# Designing a nanobody against a bacterial YdhG-like protein

The target is a bacterial YdhG-like domain-containing protein. Its binding site combines aromatic side chains on strands and a loop with charged residues on nearby helices.

Target sequence: MAETSRIDAYLNRLPEDQRTALNRVRKQVRSLLPNAEETISYGMPAFKVGDRAVVWFAGWKAHCSIYPLTDRFLRSHSEALKGFQRTKGSLHFTPAVPIPDDLLAALVRERLGDLEREGPGE

Starting nanobody: QLQLVESGGGLVQAGGSLRLSCTASGSADVMGWFRQGPGKEREFVASITVGSGYTYYVDSVKGRFTISRDNAKNTLYLQMNSLKSEDTAVYYCAALGFGGDSVSDHWGKGTRVTVSS

The two are predicted to dock like this:
Amino acid sequence: MAETSRIDAYLNRLPEDQRTALNRVRKQVRSLLPNAEETISYGMPAFKVGDRAVVWFAGWKAHCSIYPLTDRFLRSHSEALKGFQRTKGSLHFTPAVPIPDDLLAALVRERLGDLEREGPGE
Amino acid sequence: QLQLVESGGGLVQAGGSLRLSCTASGSADVMGWFRQGPGKEREFVASITVGSGYTYYVDSVKGRFTISRDNAKNTLYLQMNSLKSEDTAVYYCAALGFGGDSVSDHWGKGTRVTVSS
């Protein structure tokens, strides 16, 4: 089958190392969220459950990012987040220093918990 | 409560230019422009990360539209050049906030752009 995924189209425009690193993130998120829609939201790959985006990820000039990095997650995982750069709401990583599988799983699971507490979106 | 107010829409001849503005009342982490043409679903146009300034555009507007921000004024812009009739739509400013303990998604009321041939 020819490429039809919007995330595949996005990833194909990236340098090879970022494409590989983000494809690994995508595969792990897919395994955690098997019923989610893989789409583009605000120009970035995203996994959506219903009308709610669970996570976004992107490749930028100097790094890759995953969103959201909430203050709650930062407080509860501060030790695991040592060694990773971040900006408000964003965890940075690179092809050379990828996000550990367990940290990514925790980020996704805590985000799902946040969405469940909020109820259906506005 | 984040408020987004668009302005700058109007009637313009094909081939012309128009600049949209969106003033935000608070902080966001990603901002973008979306549009909804007659009888169509809302579609993504362009986005920019607030801190880093990274931009992304849908293919149909690349080279014609430029998204930018003035951080001091907390204002998002969309410069639209070489306008075509298919660019006719209501344009919406949107913002994602990742701050605090939750994610927020906010939308303006929209500003109408009509491109006449």

Numbering runs sequentially along each chain, without an antibody scheme. At the start, target Tyr42 is surrounded by binder Val30, Phe34, Phe44, Ala94 and Leu96, while target Trp60 lies against binder Thr49 and Tyr54. Binder Asp101 pairs with target Arg72 and Arg75. Every structure and outcome here is computed from a model of the interface, not measured. Each mutant is built on the current lead, the best design so far, and compared with it.

1. What does Y56R/D101L/S102M do to the starting nanobody? Predicted affinity falls sharply. Binder Tyr56 had hydrogen-bonded to target Arg13, which an arginine could repel, and leucine cannot keep the salt bridges of binder Asp101. No reliable pose emerges, so both explanations are inferences.

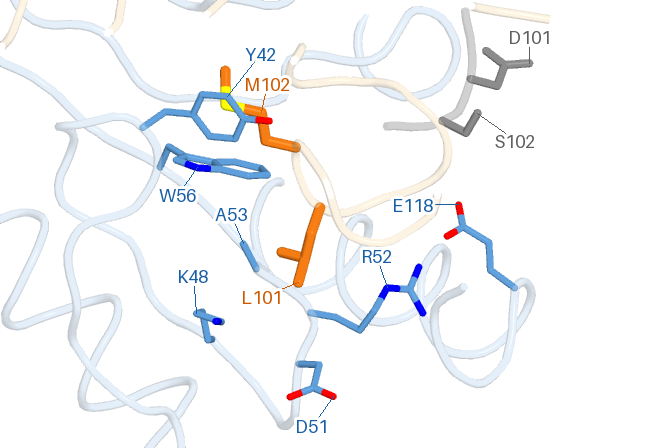
D101L and S102M overlaid on the earlier pose near target Tyr42, Trp56 and Glu118, with old side chains gray, new ones orange and target residues blue. Each close-up shows one of several predicted models, with close polar atoms joined by dashes; the text goes by what most predictions agree on, which may be fewer bonds.

2. How does A94E/G99W/G100H fare? It brings a steep fall in predicted affinity, and the binder's placement is uncertain. Glutamate may bury a charge where binder Ala94 met target Tyr42, while replacing two glycines could restrict the binder's loop.

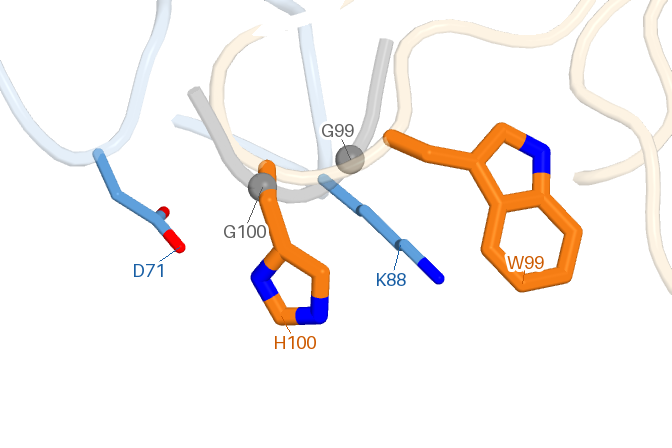
G99W and G100H beside target Asp71 and Lys88.

3. What about A95I/L96R/F98L? Predicted affinity drops far, leaving no trustworthy structure to inspect. Binder Leu96 had rested against target Tyr42 and Trp56, and binder Phe98 against target Trp56, Tyr67, Pro68 and Gly89. A charge and a smaller side chain plausibly suit this largely nonpolar surface poorly.

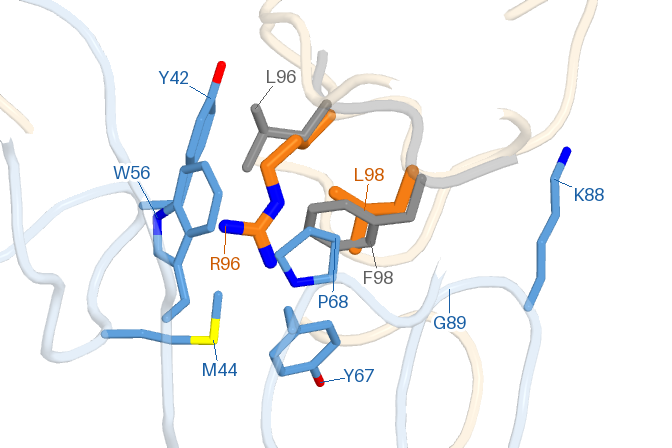
L96R and F98L among target Tyr42, Trp56, Tyr67 and Pro68.

4. Where does V30I/Y54D/G100D take us? Predicted affinity rises greatly, and this mutant becomes the current lead. With one more carbon, binder Ile30 reaches target Met44 and Tyr67 as well as Tyr42. Binder Asp54 hydrogen-bonds to target His63. Binder Asp100, although near the negative target Asp71, gains a salt bridge to Arg75 and a backbone hydrogen bond with Arg72. Any of the three may contribute.

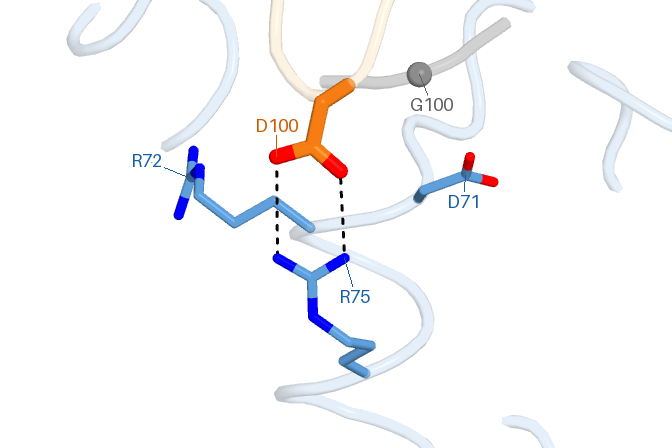
G100D with target Asp71, Arg72 and Arg75.

5. What follows from G32Y/T55Y? A large fall in predicted affinity. Binder Tyr32 now meets target Tyr42, but the nanobody shifts and its Ile30 and Phe44 lose that ring, suggesting crowding. Binder Tyr55, like the threonine before it, only grazes target Trp60.

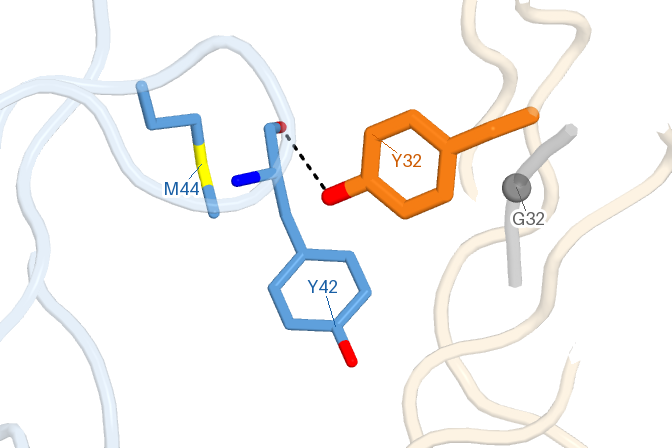
G32Y near target Tyr42 and Met44.

6. Which way does L96I/D100G move things? Predicted affinity falls. Binder Ile96 retains leucine's partners, target Tyr42 and Trp56, whereas binder Gly100 gives up the bonds to target Arg72 and Arg75. That loss seems the likelier cause, though isoleucine's different branching may matter too.

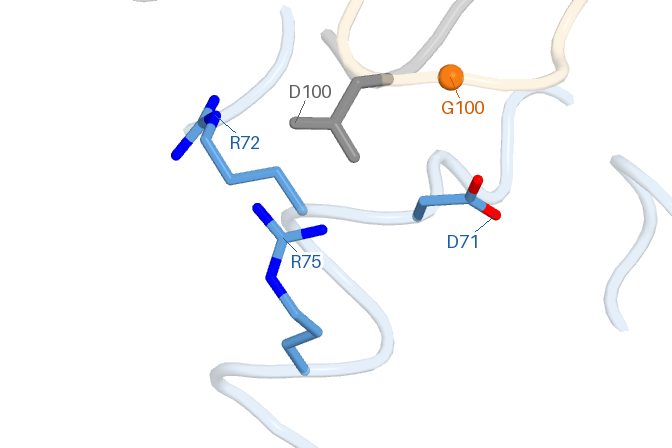
D100G beside target Asp71, Arg72 and Arg75.

7. What should we expect of S52Y/S102K? Modelled affinity goes down. Binder Tyr52 gains packing against target His63, Thr87 and His92, while binder Lys102 hardly reaches target Glu118. Backbone hydrogen bonds to target Lys88 and Asp71 disappear from binder Phe98 and Asp100, perhaps outweighing the new contacts.

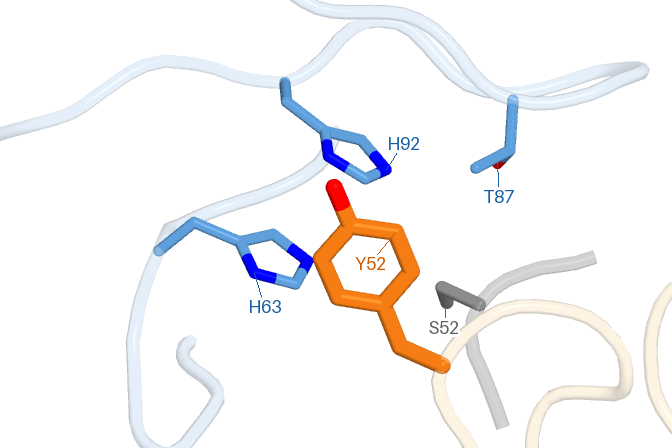
S52Y with target His63, Thr87 and His92.

8. And I30W/Y56R/D105V? Predicted affinity plunges, with no dependable pose. Valine cannot reproduce the hydrogen bond from binder Asp105 to target Tyr42. Tryptophan may overfill the space binder Ile30 occupied, and arginine could again repel target Arg13.

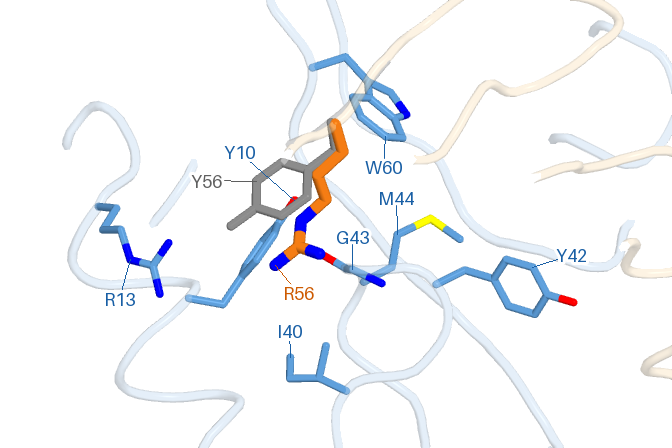
Y56R overlaid on the earlier pose near target Tyr10, Arg13 and Trp60.

9. How does D54Y/G99R/D100G compare? Its predicted affinity is much lower. Binder Arg99 lies against target Lys88, bringing two positive side chains together. The hydrogen bond from binder Asp54 to target His63 goes, as does binder Asp100's salt bridge. Binder Asp101 picks up target Arg75, apparently without making up the difference.

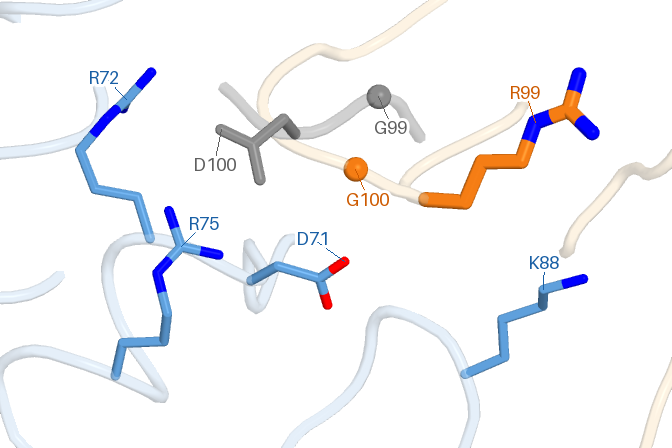
G99R and D100G near target Asp71, Arg72, Arg75 and Lys88.

10. What happens with D29N/L96D/S102H? Predicted affinity falls a long way. The binder repositions, its Asn29 lacks the salt bridge to target Lys88, and its His102 finds no lasting partner. Binder Asp96 scarcely meets target Tyr42 and Trp56, probably because a short, charged side chain cannot replace leucine against aromatic rings.

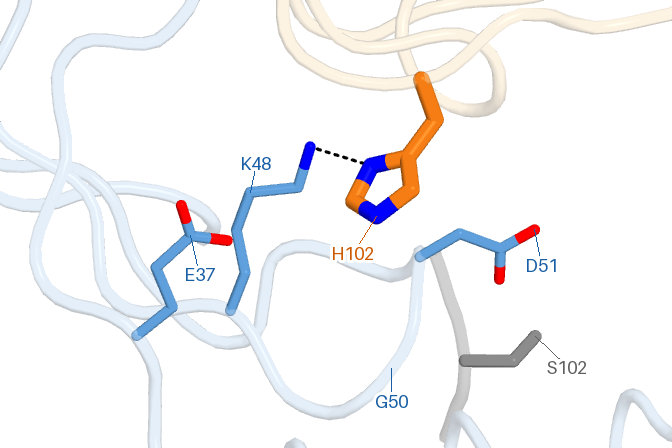
S102H, with the old binder overlaid on the new pose, near target Glu37, Lys48 and Asp51.

11. What is the effect of Y56I/L96F/D100S? It lowers predicted affinity. Binder Phe96 keeps leucine's aromatic partners, but binder Ile56 loses target Tyr10 and the hydrogen bond to Arg13. Binder Ser100 has no charge to pair with target Arg75. Either loss could be responsible.

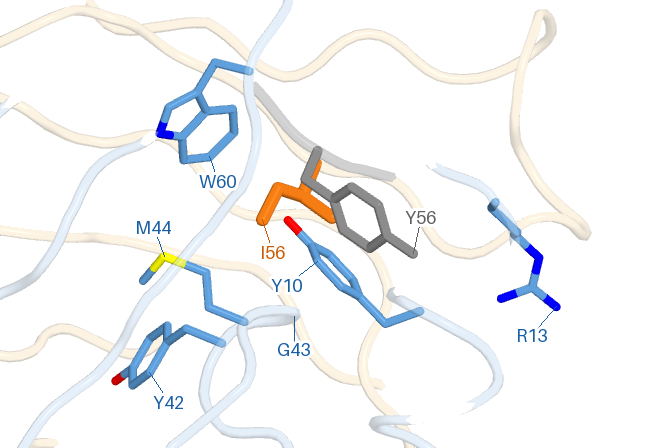
Y56I among target Tyr10, Arg13, Gly43 and Trp60.

12. How does the interface take A94M/S102Y? Computed affinity drops steeply. Binder Met94 still touches target Tyr42, but binder Ile30 and Ser47 stop packing there, hinting that extra bulk displaces the ring's other neighbours. Binder Tyr102 merely brushes target Glu118.

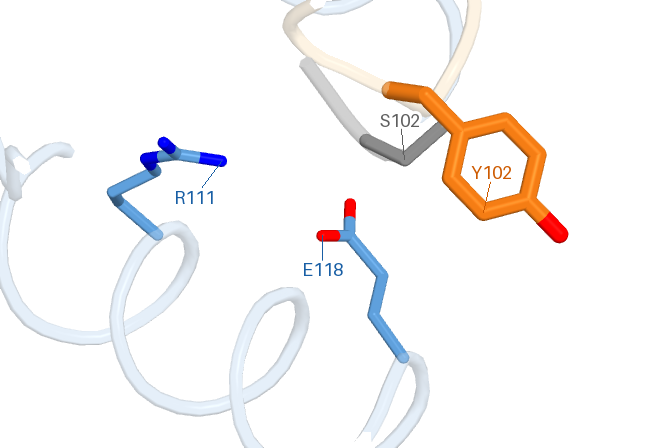
S102Y near target Arg111 and Glu118.

13. What comes of D54Y/D100Q? Predicted affinity falls heavily. Binder Tyr54 manages a hydrogen bond to target His63, yet binder Tyr56 loses its packing against target Tyr10 and Trp60. The neutral binder Gln100 forfeits the salt bridge to target Arg75, consistent with charge mattering here.

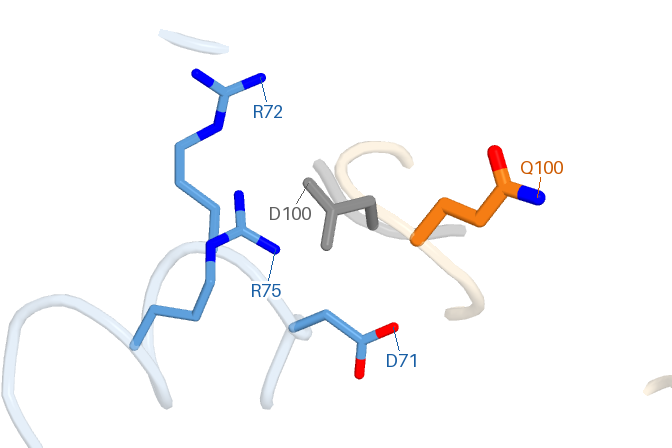
D100Q with target Asp71, Arg72 and Arg75.

14. And what of T49V/D105E? Predicted affinity rises, making this the current lead. Binder Val49 swaps a hydroxyl for a methyl against target Trp60 and Tyr67, which may suit those rings better. The longer binder Glu105 keeps the hydrogen bond to target Tyr42 and adds packing. The two contributions cannot be separated.

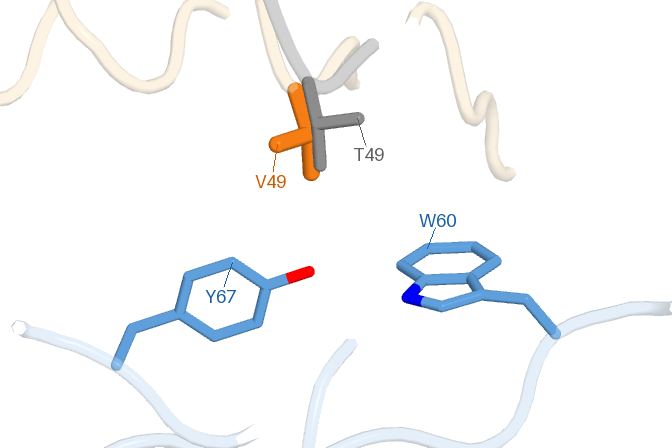
T49V beside target Trp60 and Tyr67.

15. Where does A28T/S102R/S104T land? Predicted affinity is about level, so the current lead stays. Binder Arg102 forms a salt bridge with target Glu118, binder Thr28's backbone bonds to target Lys88, and binder Thr104 has no consistent partner. Contacts lost at target Thr70 and Arg72 may cancel the gains.

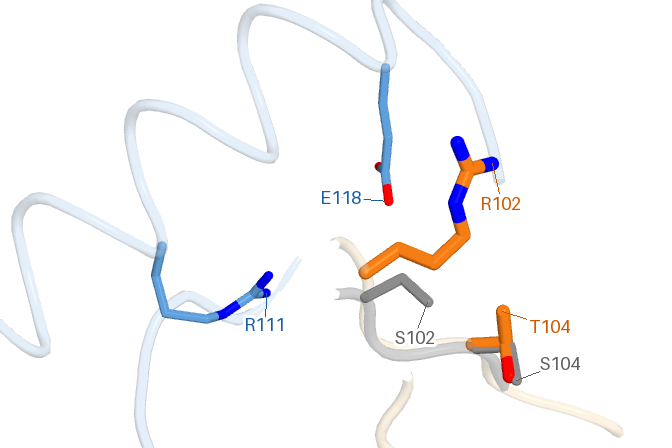
S102R and S104T with target Arg111 and Glu118.

16. What does D29N/S102R yield? Much the same predicted affinity, and neither change is kept. Binder Asn29 trades the salt bridge with target Lys88 for a hydrogen bond to its backbone, while binder Arg102 rests against target Glu118. That salt bridge appears replaceable.

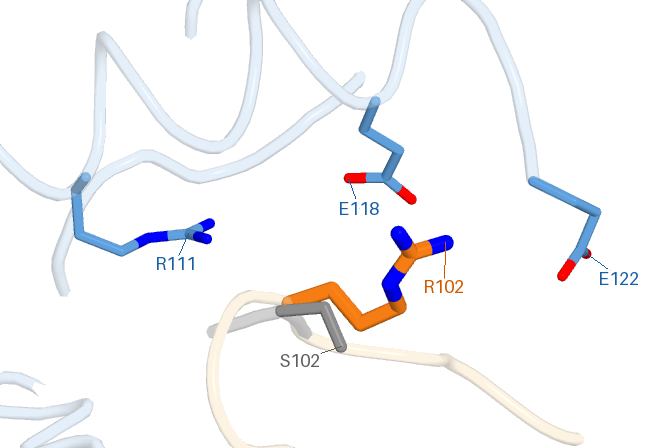
S102R near target Arg111, Glu118 and Glu122.

17. How about D54Y/F98W? The fall in predicted affinity is large. Binder Tyr54 preserves the contacts with target Trp60 and His63, and binder Trp98 adds target Trp56 and Lys88. However, binder Ile30 loses target Met44 and Tyr67, and binder Tyr56 loses target Trp60, so the bigger rings may disturb the surrounding fit.

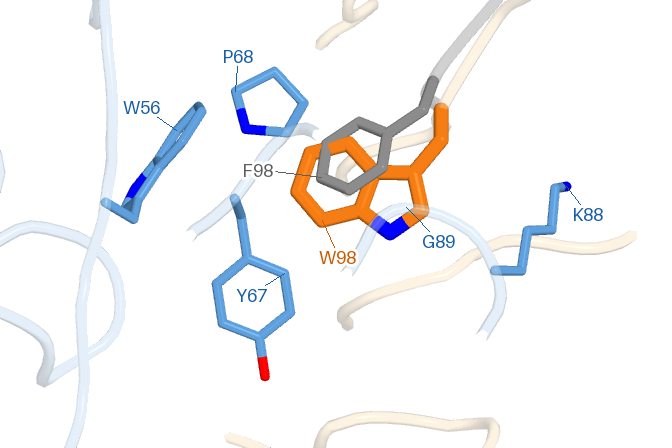
F98W among target Trp56, Tyr67, Pro68 and Lys88.

18. What results from D29M/G51L/L96Y? Predicted affinity declines. Binder Met29 leaves target Lys88 for the patch around Tyr67, binder Leu51 meets that lysine, and binder Tyr96 hydrogen-bonds to target Ala53's backbone. The nanobody shifts, losing some of its Ile30 packing and its Asp54 hydrogen bond, which may cost more than the new contacts return.

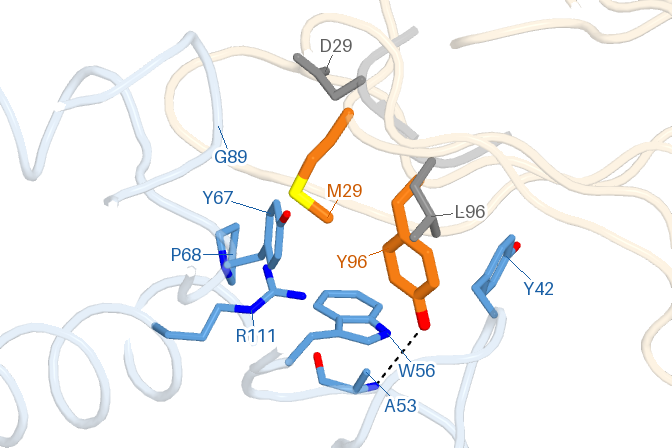
L96Y and D29M with target Tyr42, Ala53, Trp56 and Tyr67.

19. How does A28T/D29N turn out? Predicted affinity is essentially unchanged, and the current lead stands. Binder Asn29 touches target Lys88 without a salt bridge, while binder Ser27 and the backbone of binder Thr28 gain hydrogen bonds to that lysine, possibly an even exchange.

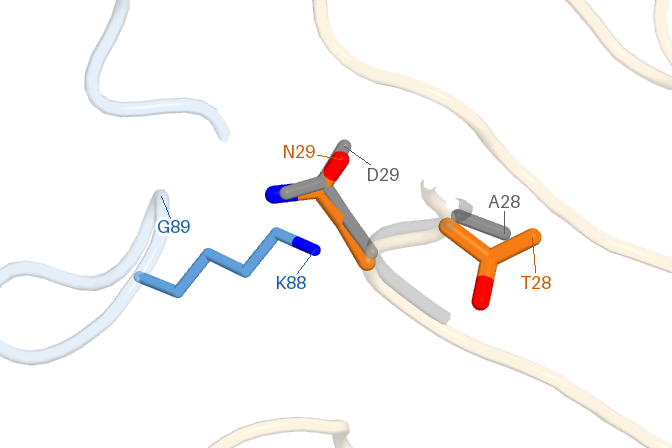
A28T and D29N beside target Lys88 and Gly89.

The best design overall is mutant 14, carrying V30I/T49V/Y54D/G100D/D105E. Its interface is modelled with confidence, and its predicted affinity is far above that of the start.

Final sequence: QLQLVESGGGLVQAGGSLRLSCTASGSADIMGWFRQGPGKEREFVASIVVGSGDTYYVDSVKGRFTISRDNAKNTLYLQMNSLKSEDTAVYYCAALGFGDDSVSEHWGKGTRVTVSS

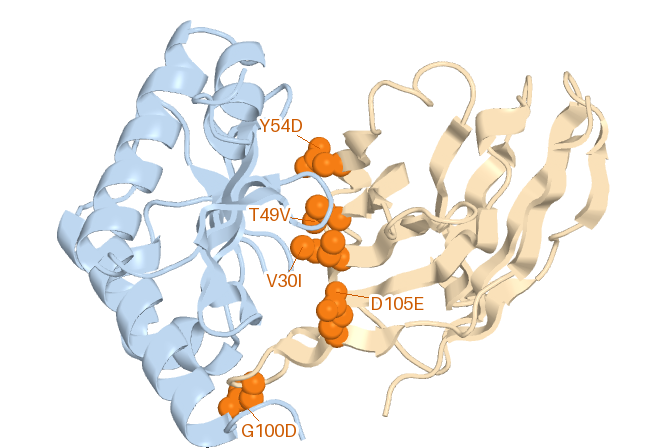
The final complex, with the target pale blue, the binder pale orange and side chains that differ from the start as orange spheres.

So what does this target want? The predictions favor a close nonpolar fit around target Tyr42, supplied by binder Ile30, Phe34, Phe44, Ala94 and Leu96, with hydrogen bonds from binder Ser47 and Glu105. They favor binder Val49 and Tyr56 against target Trp60, and hydrophobic binder Phe98 and Val103 around target Pro68. Aspartate is preferred at binder positions 54 and 100, facing target His63 and Arg75 respectively, although no change is tested alone.

Binder positions 28, 29 and 102 appear to tolerate some polar substitutions. The predictions argue against extra bulk at binder positions 32 and 94, charge at 94 and 96, arginine at 56, and replacing Phe98 with leucine or tryptophan. A larger side chain seems a poor bargain when its new contacts come at its neighbours' expense.